Biochemist: Which surface of the target, 3-oxoacyl-[acyl-carrier-protein] reductase, does this 68-residue minibinder cover?

The target: MRENDYGRIGKISSIAGKEGNAGMLAYSASKAAVIGLTKSIGKEYAETGITCNALCPAVVRTQMVDDMPAEQVKYMTDKIPMKRCGTIDEIAAMVVFMCDPETSFTTGFCFDATGGRSVY

The starting binder: QFFFDDDWLFVRYPPPDPSGRRIIDVQFAGRQAPVPVDDSGRPLRARLYEVILAFFRELDAELARERQ

The predicted pose of the binder on its target:
């Protein structure tokens, strides 16, 4: 951020970055790195008008998920307390909240959109 | 892989330009769009949502084409 600028920085992480996911070593590591970066940026810019937050979704209904076998989708959603995928609309709504000017006291935080799967 | 990859979202609130108009700049994954402000200088929330949602849906479609 510049000295007089005001802004919002957002990043999509994943529940895999919090819990790890077997068979997804690089993906889980990269998403965990996003969480760490978000925390550091939040602290570094704390005395500015800029906030930086991440969002951790669980499974989101994308074209890739639509192309999966129904059995595989069920396996993934069985781990989610709400028993369904999130939607791209639901993720976008959370990102709008993270970027709202009134969301001014939250920075360096990783929001969850996991249907109750994440507990931290 | 399960959702969008490594791009950061930026929402910038630059100072007013010489015309006096504030332009909120939204950038994500190589995409950029302006968002107008309301009378109090805040982003029009519905427009911000529409821009972000469009960026996400466009990226989803792009990744789907590249998967094969």
């Amino acid at each position: 951020m510049r000295e007089n600028d005001y802004g919002r920085i957002g990043k999509i992480s994943s529940i895999a970055g919090k819990e790890g996911n077997a068979g997804m070593l690089a993906y889980s590591a990269s998403k965990a790195a996003v969480i760490g970066l978000t925390k550091s940026i939040g602290k570094e810019y704390a005395e500015t008008g800029i906030t930086c937050n991440a969002l951790c979704p669980a499974v989101v209904r994308t074209q890739m998920v639509d192309d999966m076998p129904a059995e595989q989708v069920k396996y993934m959603t069985d781990k989610i307390p709400m028993k369904r995928c999130g939607t791209i609309d639901e993720i976008a709504a959370m990102v709008v909240f993270m970027c709202d000017p009134e969301t001014s006291f939250t920075t360096g935080f990783c929001f969850d959109a996991t249907g109750g799967r994440s507990v931290y | 892989q399960f959702f969008f990859d490594d791009d950061w979202l930026f929402v910038r609130y630059p100072p007013p330009d010489p015309s006096g108009r504030r332009i909120i700049d939204v950038q994500f994954a190589g995409r950029q769009a302006p968002v107008p402000v309301d009378d109090s200088g805040r982003p029009l929330r519905a427009r911000l949502y529409e821009v972000i949602l469009a960026f996400f849906r466009e990226l989803d479609a792009e990744l789907a084409r590249e998967r094969q």

Structural biologist: A binder strand pairs with the target strand around Y6 to G10, while a binder helix lies along target residues I88 to V96. The binder's N-terminal loop reaches target Y27 and V60. All structures and binding outcomes here are predictions from modelling, not measurements.

Biochemist: The first round makes the binder replacements F3V and R42K. F3 rests on target V60 and T62, and R42 forms salt bridges with target D100 and E102. Which direction does binding move?

Structural biologist: Downward, in the prediction, so both are dropped. V3 keeps only target T62, and K42 only target E102. Valine may be a poor substitute for an aromatic ring here, though neither replacement is isolated.

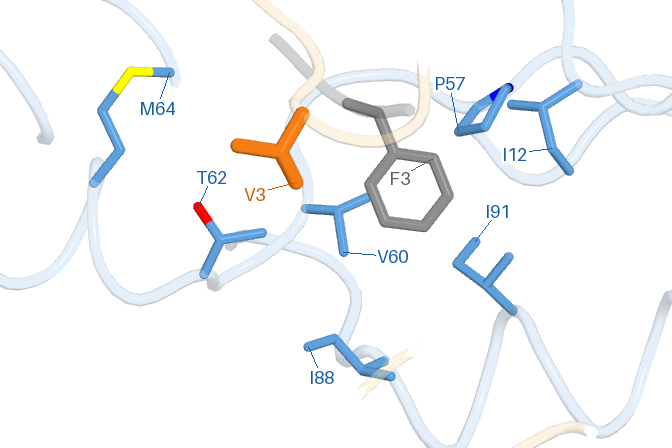
F3V near target V60 and T62, with the old side chain gray, the new one orange and target residues blue. Each close-up shows one of several predicted models, with close polar atoms joined by dashes; the description keeps to bonds found in a majority of the models.

Biochemist: Next come Q1S and F2I. Both old residues touch target M24, and F2 also meets target Y27, M64 and M76. With only these differences, would binding remain the same?

Structural biologist: Yes, it is predicted to stay about level, and neither is kept. Both new residues merely graze the target, suggesting that the original contacts contribute little.

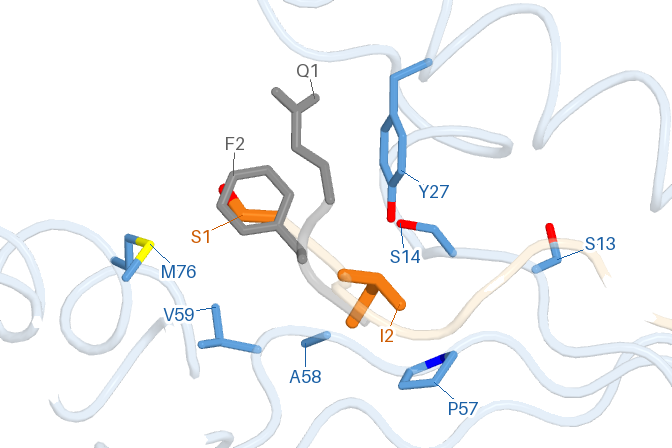
Q1S and F2I near target Y27 and M76.

Biochemist: R42L replaces the arginine bridging target D100 and E102, and L53M the leucine against target I88, D89 and A92. Does this variant lose affinity?

Structural biologist: No, predicted affinity is roughly preserved, and the start remains the running best. L42 makes no lasting contact, so those salt bridges look dispensable. M53, similarly hydrophobic, covers the same patch as leucine.

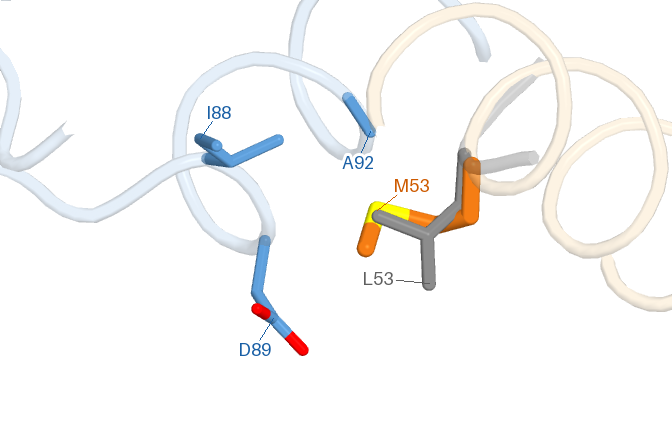
L53M beside target I88, D89 and A92.

Biochemist: Now D6W, R42H, L48D and F56V. D6's backbone bonds to target K11, R42 has its salt bridges, L48 touches target V96, and F56 covers target I88, I91, A92 and V95. Does binding get worse or better?

Structural biologist: Far worse, by prediction, so all are discarded. The binder cannot be placed reliably, leaving its contacts unknown. Adding charge and removing a ring on a hydrophobic face are plausible causes.

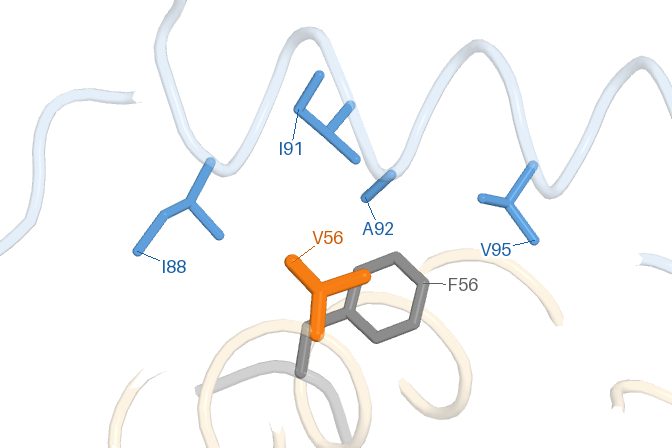
F56V beside target I88, I91, A92 and V95.

Biochemist: Take D7K, P15V, L48K and Y49L. D7's backbone bonds to target K11, P15 has no stable contact, and L48 meets target V96. Y49 hydrogen-bonds to target D89 and covers A92, A93 and V96. What happens to the bound state?

Structural biologist: It is strongly destabilised in the model, and nothing is kept. K48 gains a salt bridge to target D100, but K7 loses the backbone bond and L49 retains only target A92 and V96. Thinner helix packing may outweigh the new charge pair.

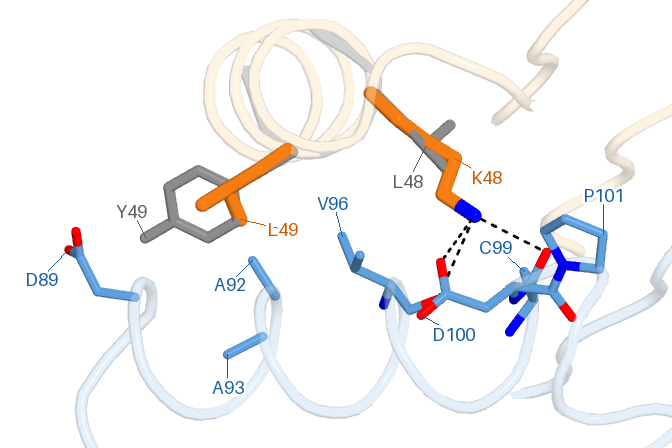
Y49L and L48K near target D89, A92, V96 and D100.

Biochemist: Then D5Y, Y13L, L53R and F56K. Binder D5 brushes target K11 and K31. Y13 pairs with target Y6, touches G7 and P101, and bonds to the C99 backbone. L53 and F56 share target I88 and A92. Which way does binding move?

Structural biologist: Sharply downward, the prediction says, so the start stands. No dependable bound arrangement emerges. Burying positive charges against the target's hydrophobic helix is probably costly, though the other replacements may contribute.

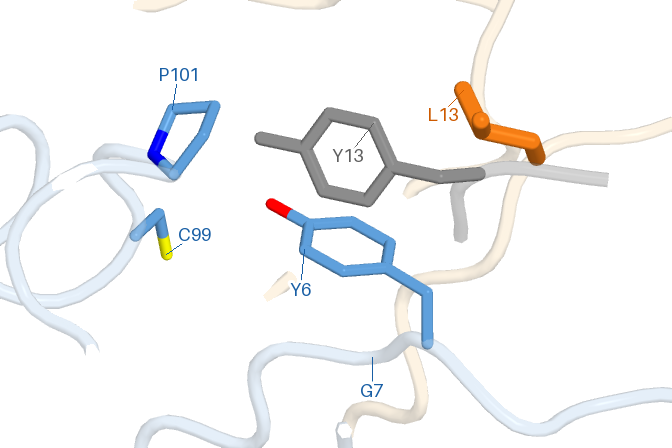
Y13L among target Y6, G7, C99 and P101.

Biochemist: Consider L9V, F10V, S19A and P34I. L9 pairs with the backbone of target G10, F10 lies on target I9, and S19 and P34 lack steady contacts. Would these alone leave binding the same?

Structural biologist: No, predicted binding increases, making this the running best. V9 keeps the pairing and reaches target V95, while V10 only skims target R8. Valine's preference for strands may help, but no single replacement can take the credit.

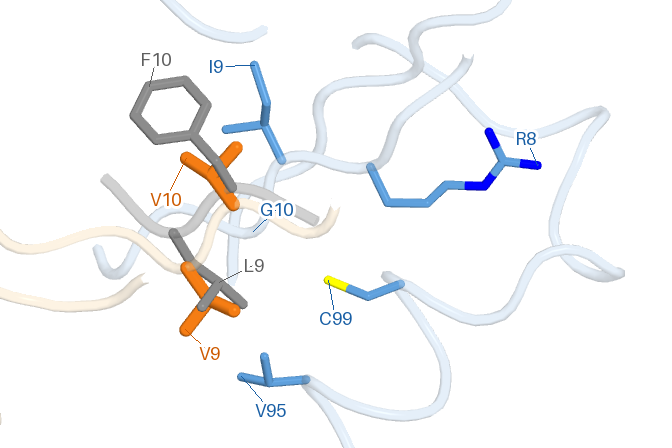
L9V and F10V near target R8, I9, G10 and V95.

Biochemist: On that design come F2Y, F3Y, Y13R and L44I. F2 now touches target Y27, and F3 target I12, V60, T62, I88 and I91. Y13 bonds to target Y6 and C99 and, like L44, touches target P101. Is affinity lost?

Structural biologist: No, modelled affinity is about the same, and none is adopted. Y2 adds target M24, but Y3 makes only glancing contact, R13 keeps only packing against target Y6, and I44 disengages. New contacts from binder V11 and I24 to target Y6 may compensate.

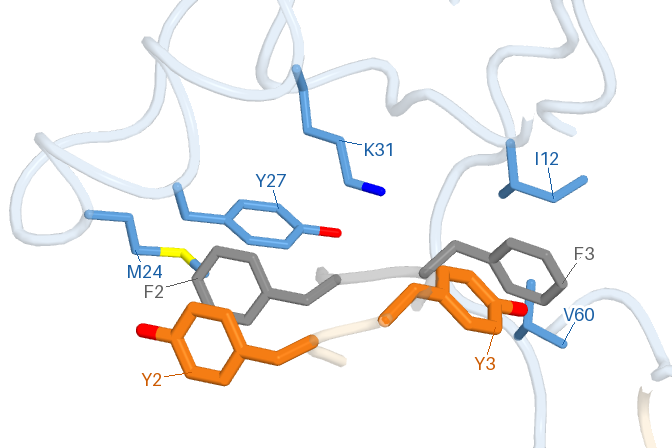
F3Y and F2Y near target M24, Y27 and V60, with the old binder overlaid on the new pose.

Biochemist: With P14K and G41P, the old P14 brushes target N4 and D5, while G41 has no regular partner. Is binding worse or better?

Structural biologist: Better, according to the prediction, and both are carried forward. K14 hardly reaches target D5, and P41 makes no steady contact, so the contacts do not explain the gain.

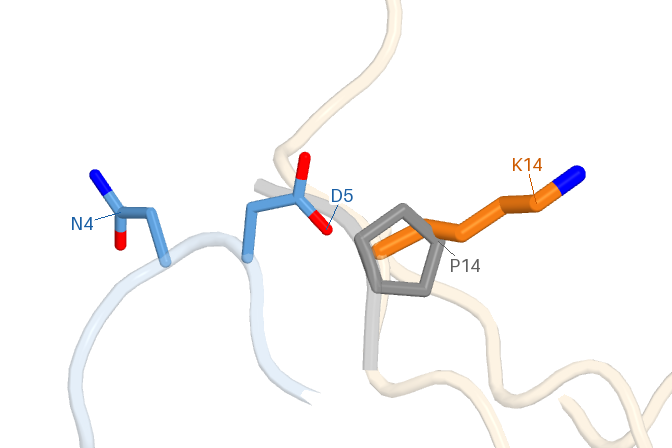
P14K near target N4 and D5.

Biochemist: A64K and R67N change helix residues touching target Q63 and M64, respectively. How would you characterise their impact on the bound state?

Structural biologist: It is essentially unaltered in the model, so neither stays. Both contacts persist, and K64 adds a salt bridge to target D67, perhaps too exposed to water to matter.

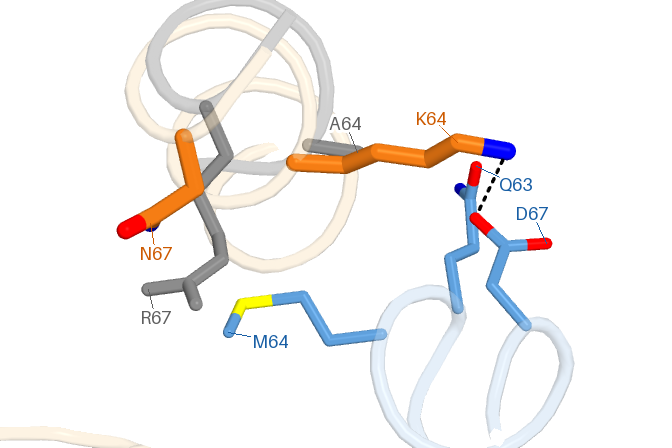
A64K and R67N beside target Q63, M64 and D67.

Biochemist: Next are W8S and Y49F. W8 lies against target I9, K11 and L37, and Y49 bonds to target D89 while covering A92, A93 and V96. Where does binding go?

Structural biologist: Upward, as computed, and both join the running best. S8 hydrogen-bonds to target K11. F49 gives up the hydroxyl's bond but packs against the same residues, and binder L48 regains contact with target V96. A small polar residue may suit position 8, though the effects are not separated.

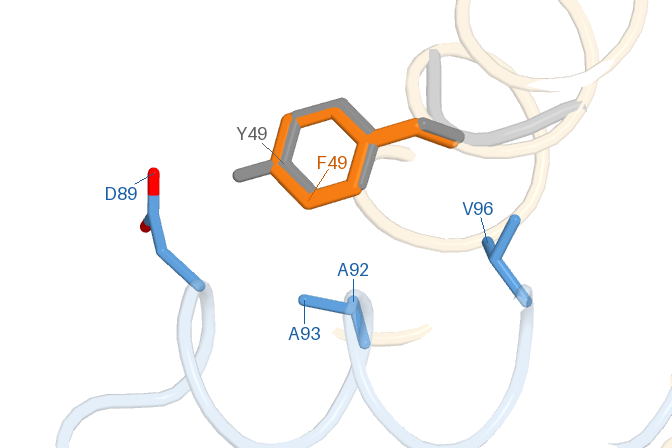
Y49F against target D89, A92, A93 and V96.

Biochemist: F2L and R67Y replace residues that now both touch target M64, with R67 also bridging to target D67. If these were the only differences from the running best, would binding remain the same?

Structural biologist: Yes, approximately, in the prediction, and neither is retained. L2 shifts to target T62 and I88, while Y67 keeps target M64 without the salt bridge. The loop seems able to settle in several comparable ways.

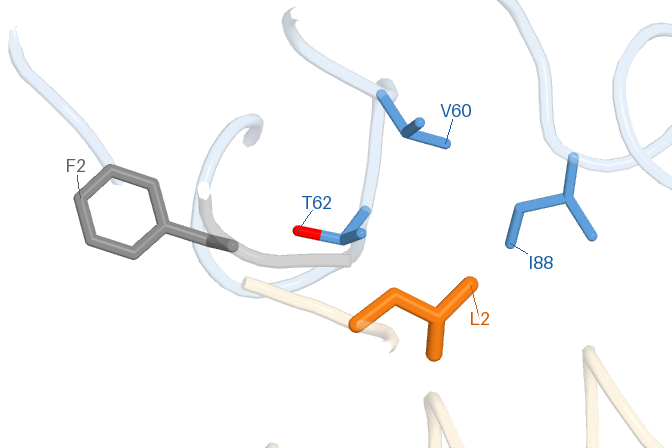
F2L near target V60, T62 and I88, with the old binder overlaid on the new pose.

Biochemist: Now Q1L, V10Y, L48T and D60T. Q1 touches target Y27, V10 skims target R8, and L48 meets target V96. D60 contacts target T62 and I88 and bonds to the Q63 backbone. Does the variant lose affinity?

Structural biologist: Yes, predicted affinity falls steeply, and all are dropped. Y10 gains target I9, but L1 disengages, T48 scarcely reaches target V96, and T60 loses the hydrogen bond. A less securely seated helix is one possible reason.

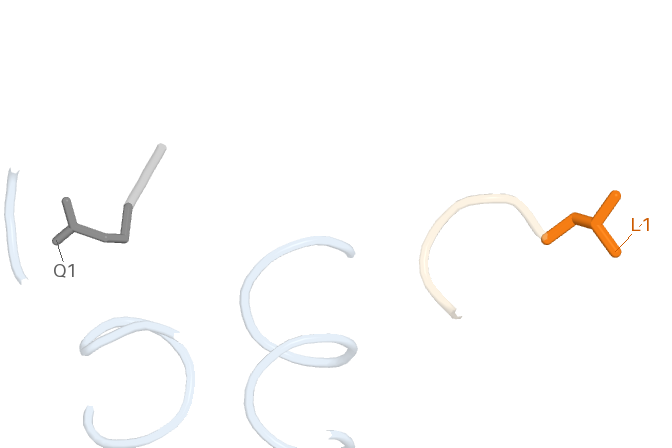
Q1L, with the old binder overlaid on the new pose and no target residue near enough to draw.

Biochemist: For L44I and F55L, the old L44 rests on target P101, and F55 has no persistent target contact. Does binding worsen or improve?

Structural biologist: Most likely neither, the model suggests, so the running best stands. I44 still meets target P101 and L55 stays off the interface, as might be expected of conservative replacements.

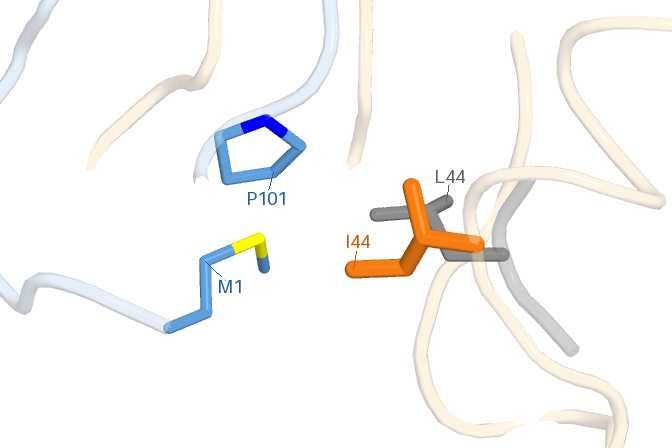
L44I near target M1 and P101.

Biochemist: And F49Y with L59A? F49 covers target D89, A92, A93 and V96, while L59 has no steady target partner. How is the bound state affected?

Structural biologist: Its predicted stability hardly changes, and neither is kept. Y49 restores the hydrogen bond to target D89, so either ring appears to serve. That hints that W8S drove the earlier gain, although L59A clouds the comparison.

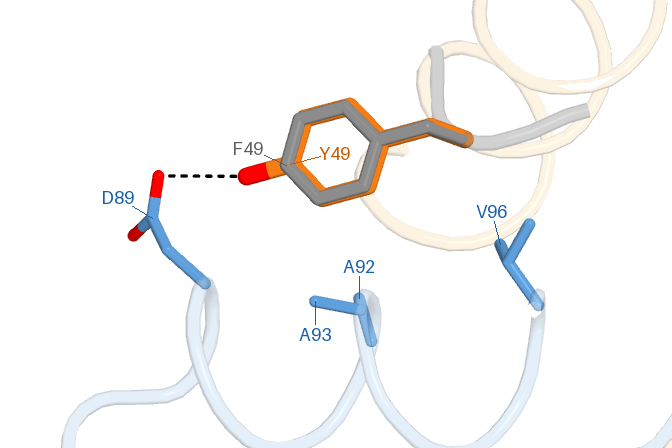
F49Y against target D89, A92, A93 and V96.

Biochemist: Take D6H, Y13S, I52T and R57T. D6 grazes target K31, and Y13 engages target M1, Y6, C99 and P101. I52 covers target A92, V95 and V96, and R57 bridges to target D89. Which direction does binding move?

Structural biologist: Far downward in the prediction, so none is adopted. H6 has no steady contact, S13 keeps only packing on target Y6, T52 loses target V95, and T57 lacks the salt bridge. Since Y13R and loss of that bridge are tolerated in other rounds, I suspect I52T or the accumulated losses.

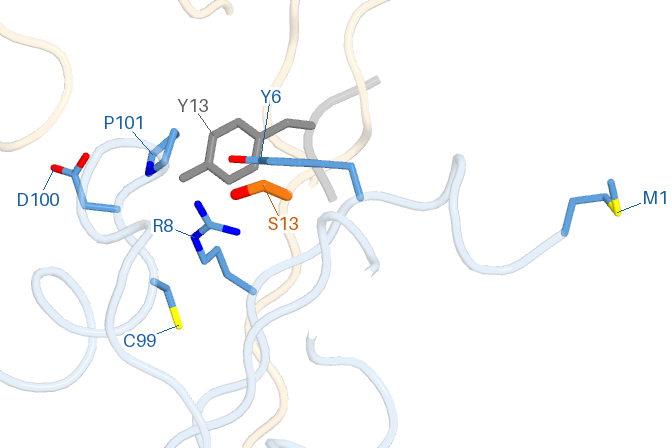
Y13S among target M1, Y6, C99 and P101.

Biochemist: Which design is best overall?

Structural biologist: The one carrying W8S, L9V, F10V, P14K, S19A, P34I, G41P and Y49F. It is predicted to bind far better than the start, with a confidently modelled interface.

Its sequence: QFFFDDDSVVVRYKPPDPAGRRIIDVQFAGRQAIVPVDDSPRPLRARLFEVILAFFRELDAELARERQ

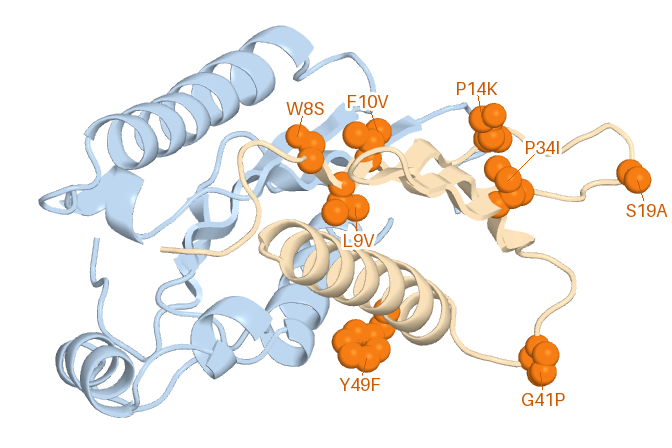
The whole final complex, with the target pale blue, the binder pale orange and side chains that differ from the start as orange spheres.

Biochemist: What does this target want from a binder?

Structural biologist: The predictions favor a paired strand beside a hydrophobic helix face. Binder V9, V11 and Y13 make backbone bonds to target G10, R8 and Y6, and positions 8 and 10 can be small. On the helix, L48, an aromatic ring at 49, I52, leucine or methionine at 53, and F56 cover target I88 to V96, with binder D60 bonding to target Q63 alongside.

Binder positions 2, 44 and 67 tolerate variety, position 3 may prefer a ring, and extra salt bridges show no clear benefit. Above all, the predictions favor keeping charged or smaller polar residues off the hydrophobic helix face. Every variant that puts one there fares far worse, though always in company with other replacements.